# Designing a minibinder for a Bacillaceae EF-hand protein

How can one small protein complement both oily side chains and the polar backbone of a loop? That is the problem posed by this site on an EF-hand domain-containing protein from Bacillaceae, where helices bearing tyrosines, leucines and arginines lie beside a glycine-rich stretch of chain.

Target sequence: MIINKGGDLSKEYFMAYFSLLMNSRQCTLEKAKEITFDRLFRNDENTFGNISFQHFMEAYEELKE

The binder has 87 residues and faces the site mainly with its first and third helices.

Starting binder sequence: HLSGPEAARAAAEKRGNRALVRTVRQLIRLYKFFRRQLRAGRSRRRVRRLVRRGINRVRRRSRKAGLFRKQQILADSAIDVLMEAIN

Folding the sequences together gives this model.
């Protein structure tokens, strides 16, 4: 039995992080998504596990519309 | 049904996620304050100093929030984004 030390990250966090980037960098959502994937995920979708990556994508989709 | 330890972990994860979201929203408010002060004609160097003090308070608060390691990394990343933006 293995106990994970990290928790899954919420969709709400990624939405807030995109907002921080868009406000502070004067950039589009598409650019914010790109910057986030580079900075947080280091271009590896497995960095925080599948659930957190799903939440990242859901945050993007929700803000896109 | 979750066991006692599983329920405690799930609750801690939710609290950490809420604290993490609050952290990022506080940074957004600091950025908006930064912009308002610059629009009012205030010195960029002086406003930057004020915002850096605010960021340090947010950082200290996040360190006391009981965040998991992954959550703290994300709080720190958001703090860095704002520090870079006001530079």
């Amino acid at each position: 039995m293995i106990i994970n030390k990290g928790g899954d990250l919420s969709k709400e966090y990624f939405m807030a992080y995109f907002s921080l980037l868009m406000n502070s960098r004067q950039c589009t959502l598409e650019k914010a998504k790109e910057i986030t994937f580079d900075r947080l995920f280091r271009n590896d979708e497995n960095t925080f596990g599948n659930i957190s990556f799903q939440h990242f994508m859901e945050a993007y989709e929700e803000l896109k519309e | 049904h979750l066991s006692g330890p599983e329920a405690a972990r799930a609750a801690a994860e939710k609290r950490g996620n809420r604290a993490l979201v609050r952290t990022v929203r506080q940074l957004i408010r600091l950025y908006k304050f930064f912009r308002r002060q610059l629009r009012a004609g205030r010195s960029r160097r002086r406003v930057r100093r004020l915002v850096r003090r605010g960021i340090n308070r947010v950082r200290r608060r996040s360190r006391k929030a009981g965040l998991f390691r992954k959550q703290q990394i994300l709080a720190d990343s958001a703090i860095d984004v704002l520090m870079e933006a006001i530079n």

Every structure and outcome here comes from a model's prediction rather than from an experiment. Each step makes one or more changes to the incumbent, the best design so far, and these are carried forward only if the result is predicted to bind better.

## Step 1. Positions 70 and 85

On the binder's third helix, Lys70 rests against target Phe48, and Ala85 grazes target Ser24. What follows from threonine in place of Lys70 and leucine in place of Ala85?

Prediction: The pair is predicted to impair binding severely. Thr70 still meets target Phe48, Leu85 presses against target Ser24, and binder Tyr31 gains a hydrogen bond to the backbone of target Asn23. These contacts do not explain the loss, and neither change can be singled out.

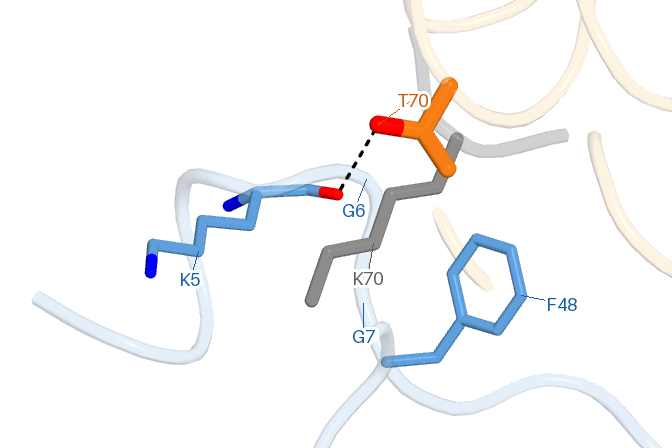
Threonine in place of Lys70, with the old side chain gray, the new one orange, and target Lys5, Gly6, Gly7 and Phe48 blue. The close-ups each come from a single predicted structure, whose polar contacts are dashed; a bond that most other predictions lack is treated as absent in the text.

## Step 2. Position 85

Binder Ala85 only brushes target Ser24. What does isoleucine in place of Ala85 do alone?

Prediction: This design is predicted to bind far worse. Ile85 lies against target Ser24 and Arg25, so added contact need not be helpful contact. A bulky hydrocarbon may fit poorly at this polar end of the target helix, which could also apply to the leucine in step 1.

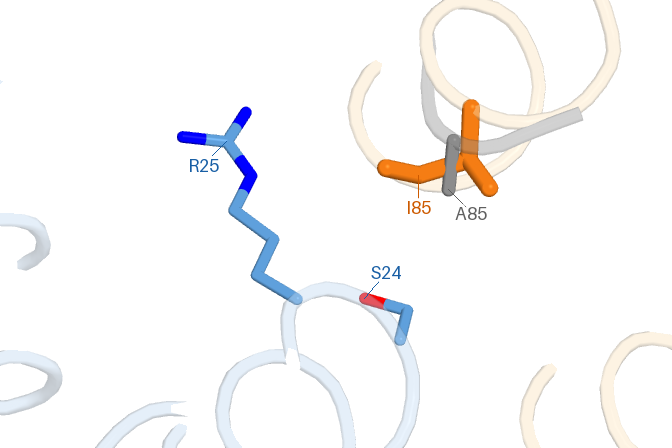
Isoleucine in place of Ala85, beside target Ser24 and Arg25.

## Step 3. Position 21

Val21, on the binder's first helix, sits against target Glu12 and Tyr13. How does alanine in place of Val21 fare?

Prediction: The change is predicted to impair binding greatly. Ala21 makes no lasting contact with the target, which suggests that valine's branches supply packing beyond the reach of a lone methyl group.

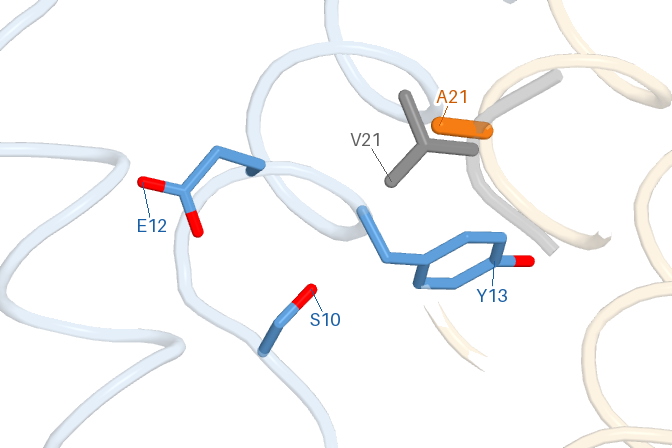
Alanine in place of Val21, with target Ser10, Glu12 and Tyr13.

## Step 4. Positions 31 and 32

Farther along that helix, Tyr31 lies across target Asn23 and Ser24, while Lys32 skims target Asn23. What about histidine in place of Tyr31 with glutamine in place of Lys32?

Prediction: Binding is predicted to stay about the same. His31 retains contact with target Ser24, binder Ala85 settles against that serine too, and Gln32 has no stable partner. This edge appears to tolerate a smaller ring.

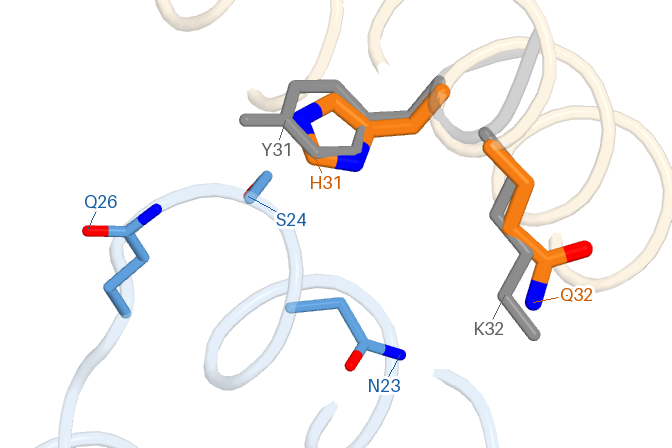
Histidine in place of Tyr31 and glutamine in place of Lys32, with target Asn23, Ser24 and Gln26.

## Step 5. Position 27

Leu27, on the binder's first helix, touches target Leu20. What is the effect of asparagine in place of Leu27?

Prediction: The variant is predicted to bind worse. Asn27 still reaches the target leucine, but a polar amide is probably a poor partner for a hydrocarbon side chain that offers no hydrogen bonds.

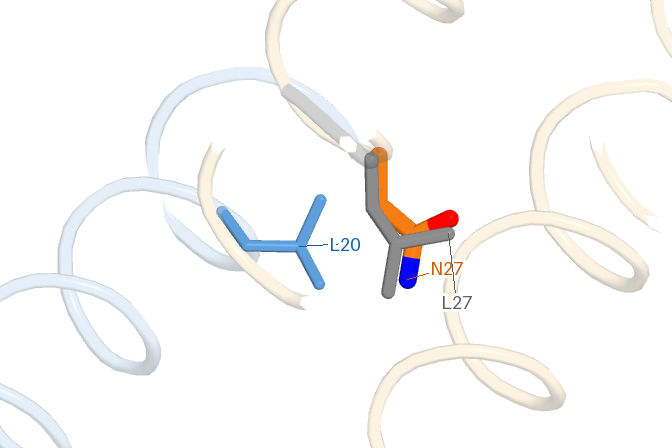
Asparagine in place of Leu27, beside target Leu20.

## Step 6. Positions 9 and 71

Arg9, on the binder's first helix, lightly contacts target Asn4, Gly6 and Gly7. Gln71, on the third, grazes target Leu9. What happens with glutamine in place of Arg9 and arginine in place of Gln71?

Prediction: Together they are predicted to improve binding, and both pass into the new incumbent. Gln9 has no regular contact, whereas Arg71 hydrogen bonds to the backbone of target Gly6 and Asp8. Binder Leu74 loses its backbone hydrogen bond to target Tyr13. Arginine's long reach and hydrogen bond donors plausibly suit the loop's carbonyls, though this step cannot separate the two changes.

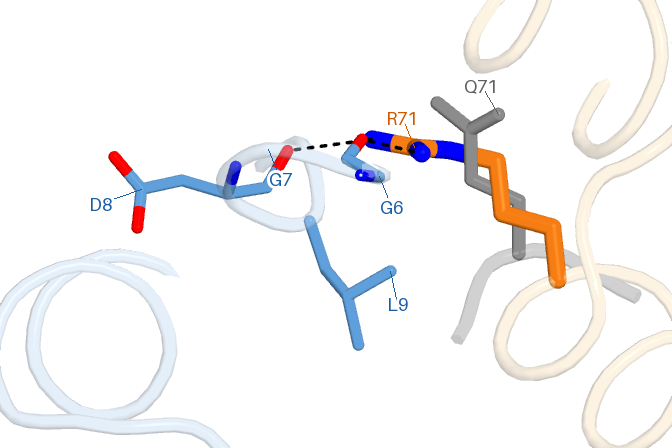
Arginine in place of Gln71, with target Gly6, Gly7, Asp8 and Leu9.

## Step 7. Positions 80 and 81

On the binder's third helix, Asp80 just reaches target Arg39, and Val81 nestles against target Leu20, Leu21 and Arg39. Where do serine in place of Asp80 and leucine in place of Val81 lead?

Prediction: Predicted binding hardly moves, so the incumbent stays. Ser80 remains marginal, Leu81 keeps valine's partners and adds target Tyr17, and binder Leu74 loses touch with target Phe48. The gain and loss in packing may offset each other.

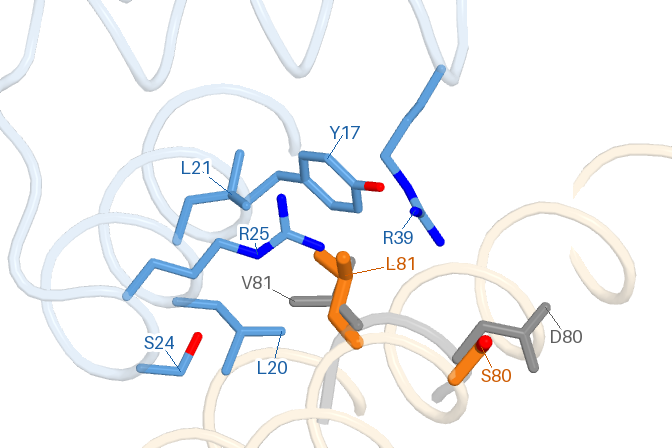
Leucine in place of Val81 and serine in place of Asp80, with target Tyr17, Leu20, Leu21 and Arg39.

## Step 8. Position 24

Val24, on the binder's first helix, sits among target Tyr13, Ala16 and Leu20. How does the site respond to tyrosine in place of Val24?

Prediction: The design is predicted to bind far worse. No reliable arrangement of the complex emerges, so the new contacts are unknown. A likely reason is that the ring is too large for the space valine occupies.

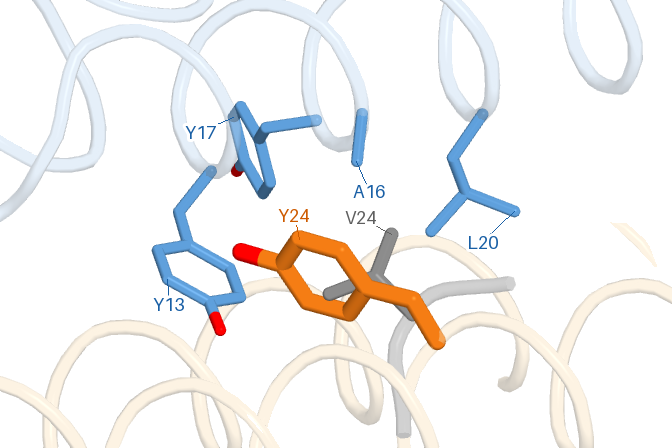
Tyrosine in place of Val24, with target Tyr13, Ala16, Tyr17 and Leu20.

## Step 9. Positions 9 and 28

In the binder's first helix, Gln9 has no settled target partner, while Ile28 leans on target Ser19 and Leu20. What comes of methionine in place of Gln9 and tyrosine in place of Ile28?

Prediction: These changes are predicted to impair binding. Met9 likewise finds no partner. Tyr28 keeps target Leu20 but trades target Ser19 for Asn23, to which it hydrogen bonds. The ring may fit less well than isoleucine, although its effect is not isolated.

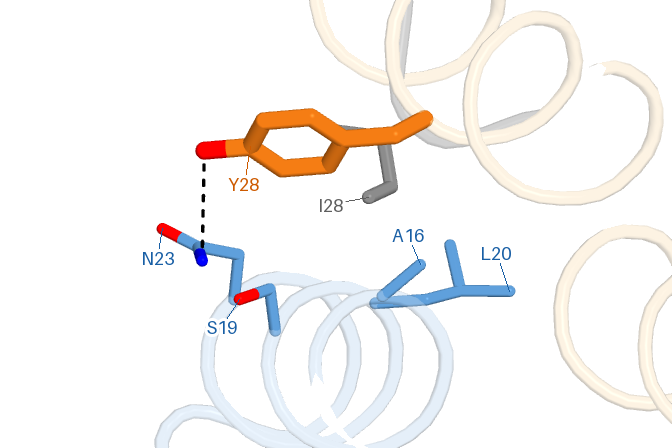
Tyrosine in place of Ile28, with target Ala16, Ser19, Leu20 and Asn23.

## Step 10. Position 35

Arg35, late in the binder's first helix, makes glancing contact with target Gln26. What should we expect from glycine in place of Arg35?

Prediction: The design is predicted to bind about as well as the incumbent. Gly35 has no persistent contact, suggesting that the arginine adds little at the interface.

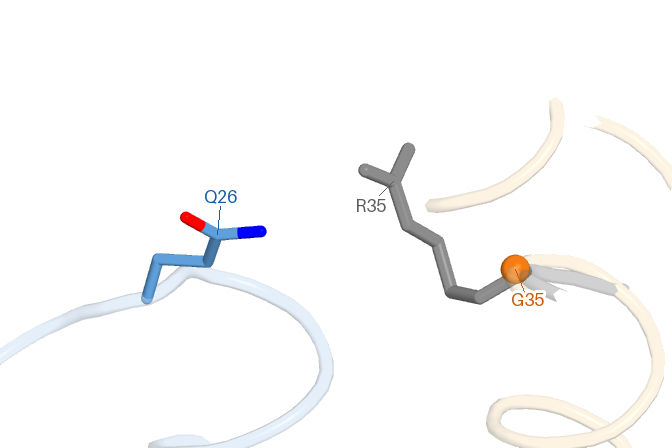
Glycine in place of Arg35, with target Gln26.

## Step 11. Position 20

The binder's own Leu20, on its first helix, rests on target Tyr13. How does lysine in place of Leu20 compare?

Prediction: There is little difference in predicted binding. Lys20 stays against the tyrosine and forms a salt bridge with target Asp8. Meanwhile binder Arg71 loses its hydrogen bond to that aspartate's backbone, and binder Lys70 leaves target Phe48. The new charge pair may merely compensate for these losses.

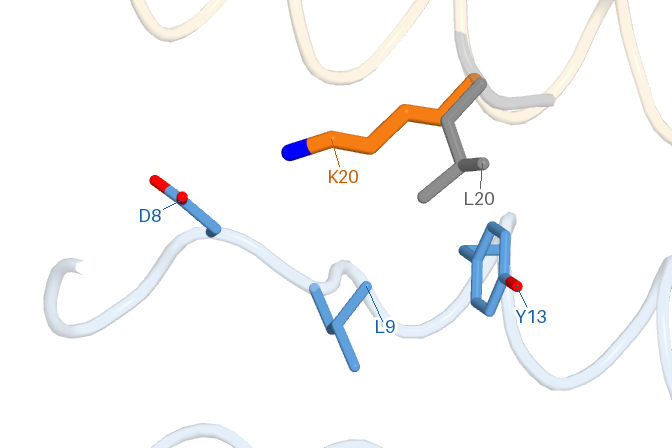
Lysine in place of binder Leu20, with target Asp8, Leu9 and Tyr13.

## Step 12. Positions 31 and 84

Binder Tyr31 contacts target Asn23 and Ser24, and Glu84, on the binder's third helix, forms salt bridges with target Arg25 and Arg39. What results from serine in place of Tyr31 and tryptophan in place of Glu84?

Prediction: Binding is predicted to be essentially unchanged. Ser31 hydrogen bonds to target Asn23, Trp84 lies against target Arg25, and binder Ile28 gains contact with target Ala16. Either the salt bridges contribute little or the new contacts make up for them.

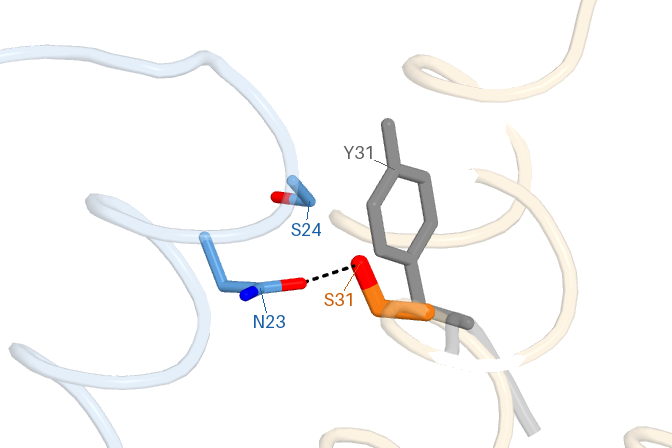
Serine in place of Tyr31, beside target Asn23 and Ser24.

## Step 13. Position 78

Ala78, on the binder's third helix, sits against target Tyr17. What does glutamate in place of Ala78 bring?

Prediction: It is predicted to impair binding sharply. Glu78 touches target Tyr13 and Tyr17 and hydrogen bonds to the former, while binder Leu74 loses contact with target Tyr13. Crowding a charge among these rings probably costs more than the hydrogen bond returns.

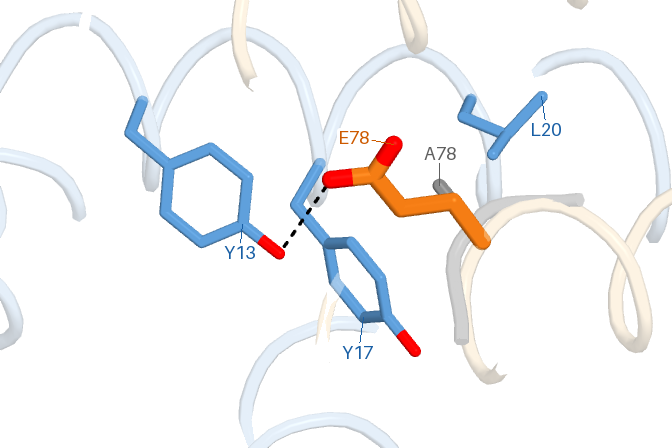
Glutamate in place of Ala78, with target Tyr13, Tyr17 and Leu20.

## Step 14. Position 5

Pro5, early in the binder's first helix, has no consistent contact with the target. Does glutamate in place of Pro5 matter?

Prediction: The variant is predicted to bind much as before. Glu5 also lacks a lasting partner, as expected of a position outside the interface.

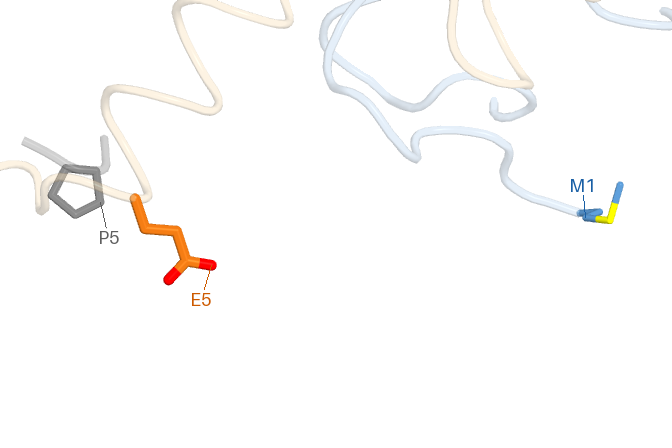
Glutamate in place of Pro5, with target Met1.

## Step 15. Position 13

Glu13, on the binder's first helix, lies against target Gly7. What happens with asparagine in place of Glu13?

Prediction: This design is predicted to bind better and becomes the incumbent. Asn13 touches the same glycine, so the contacts alone do not explain the gain. Removing a negative charge may help, since Glu13 lies near target Asp8 in the starting design.

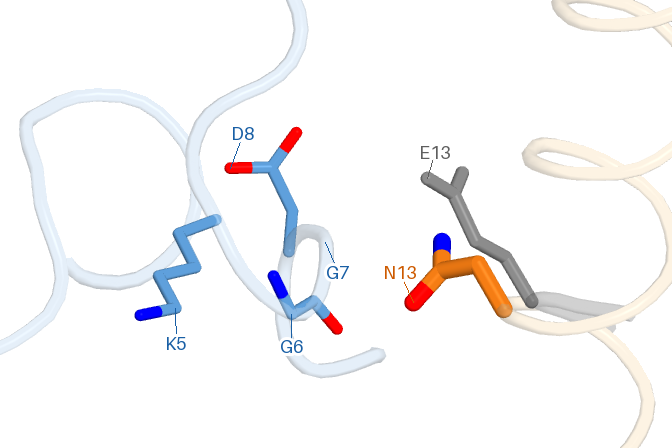
Asparagine in place of Glu13, with target Lys5, Gly6, Gly7 and Asp8.

## Step 16. Position 71

Binder Arg71 now hydrogen bonds to the backbone of target Gly6 and Asp8 and lies along target Leu9. What does glutamine in place of Arg71, restoring the starting residue, do?

Prediction: The reversal is predicted to impair binding, so arginine stays. Gln71 only skims target Gly6 and Leu9. Binder Lys70 loses its hydrogen bond to the backbone of target Gly7, and binder Ala85 its packing against target Ser24. This isolates a contribution from Arg71, probably through its hold on the loop.

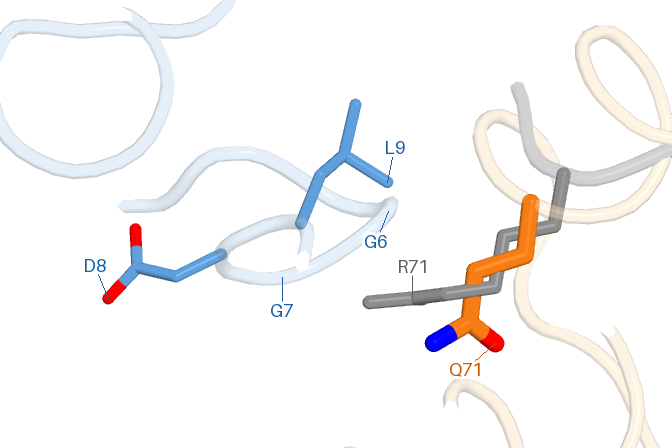
Glutamine in place of Arg71, with target Gly6, Gly7, Asp8 and Leu9.

## What does this target ask of a binder?

The best design overall is the incumbent from step 15, with glutamine in place of Arg9, asparagine in place of Glu13 and arginine in place of Gln71. It is predicted to bind far better than the starting design, and its interface is modelled with confidence.

Final binder sequence: HLSGPEAAQAAANKRGNRALVRTVRQLIRLYKFFRRQLRAGRSRRRVRRLVRRGINRVRRRSRKAGLFRKRQILADSAIDVLMEAIN

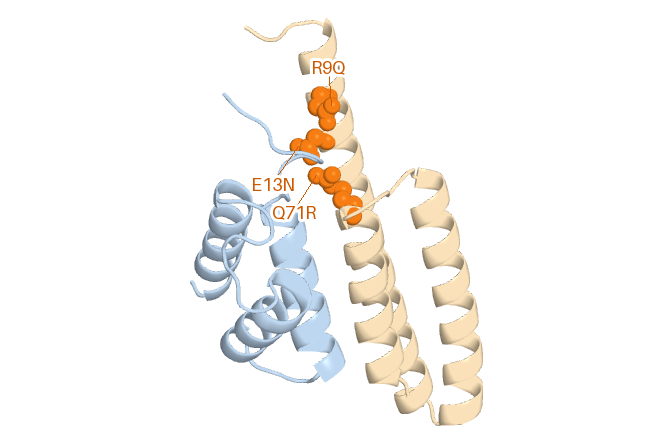
The final complex, with the target pale blue, the binder pale orange and the side chains that differ from the start as orange spheres.

Against the target's helices, the predictions favor a closely fitted nonpolar surface. Binder Val21, Val24 and Ile28 line the target helix from Glu12 to Leu20. Binder Leu74, Ala78 and Val81 cover target Tyr13, Tyr17 and nearby leucines, and binder Ser77 hydrogen bonds to target Tyr17, though positions 74 and 77 go untested. Along the target's loop, the predictions favor arginine at binder position 71 to engage the backbone, and neutral asparagine over glutamate at 13.

Binder positions 5, 20, 31, 32, 35, 80, 81 and 84 accept the changes tried, several only in pairs, with little predicted effect. The predictions argue against shrinking binder Val21, making position 27 polar, putting glutamate at 78, or adding bulk at 24, at 85 and possibly at 28. They favor keeping the nonpolar center snug and offering hydrogen bond donors to the loop's backbone.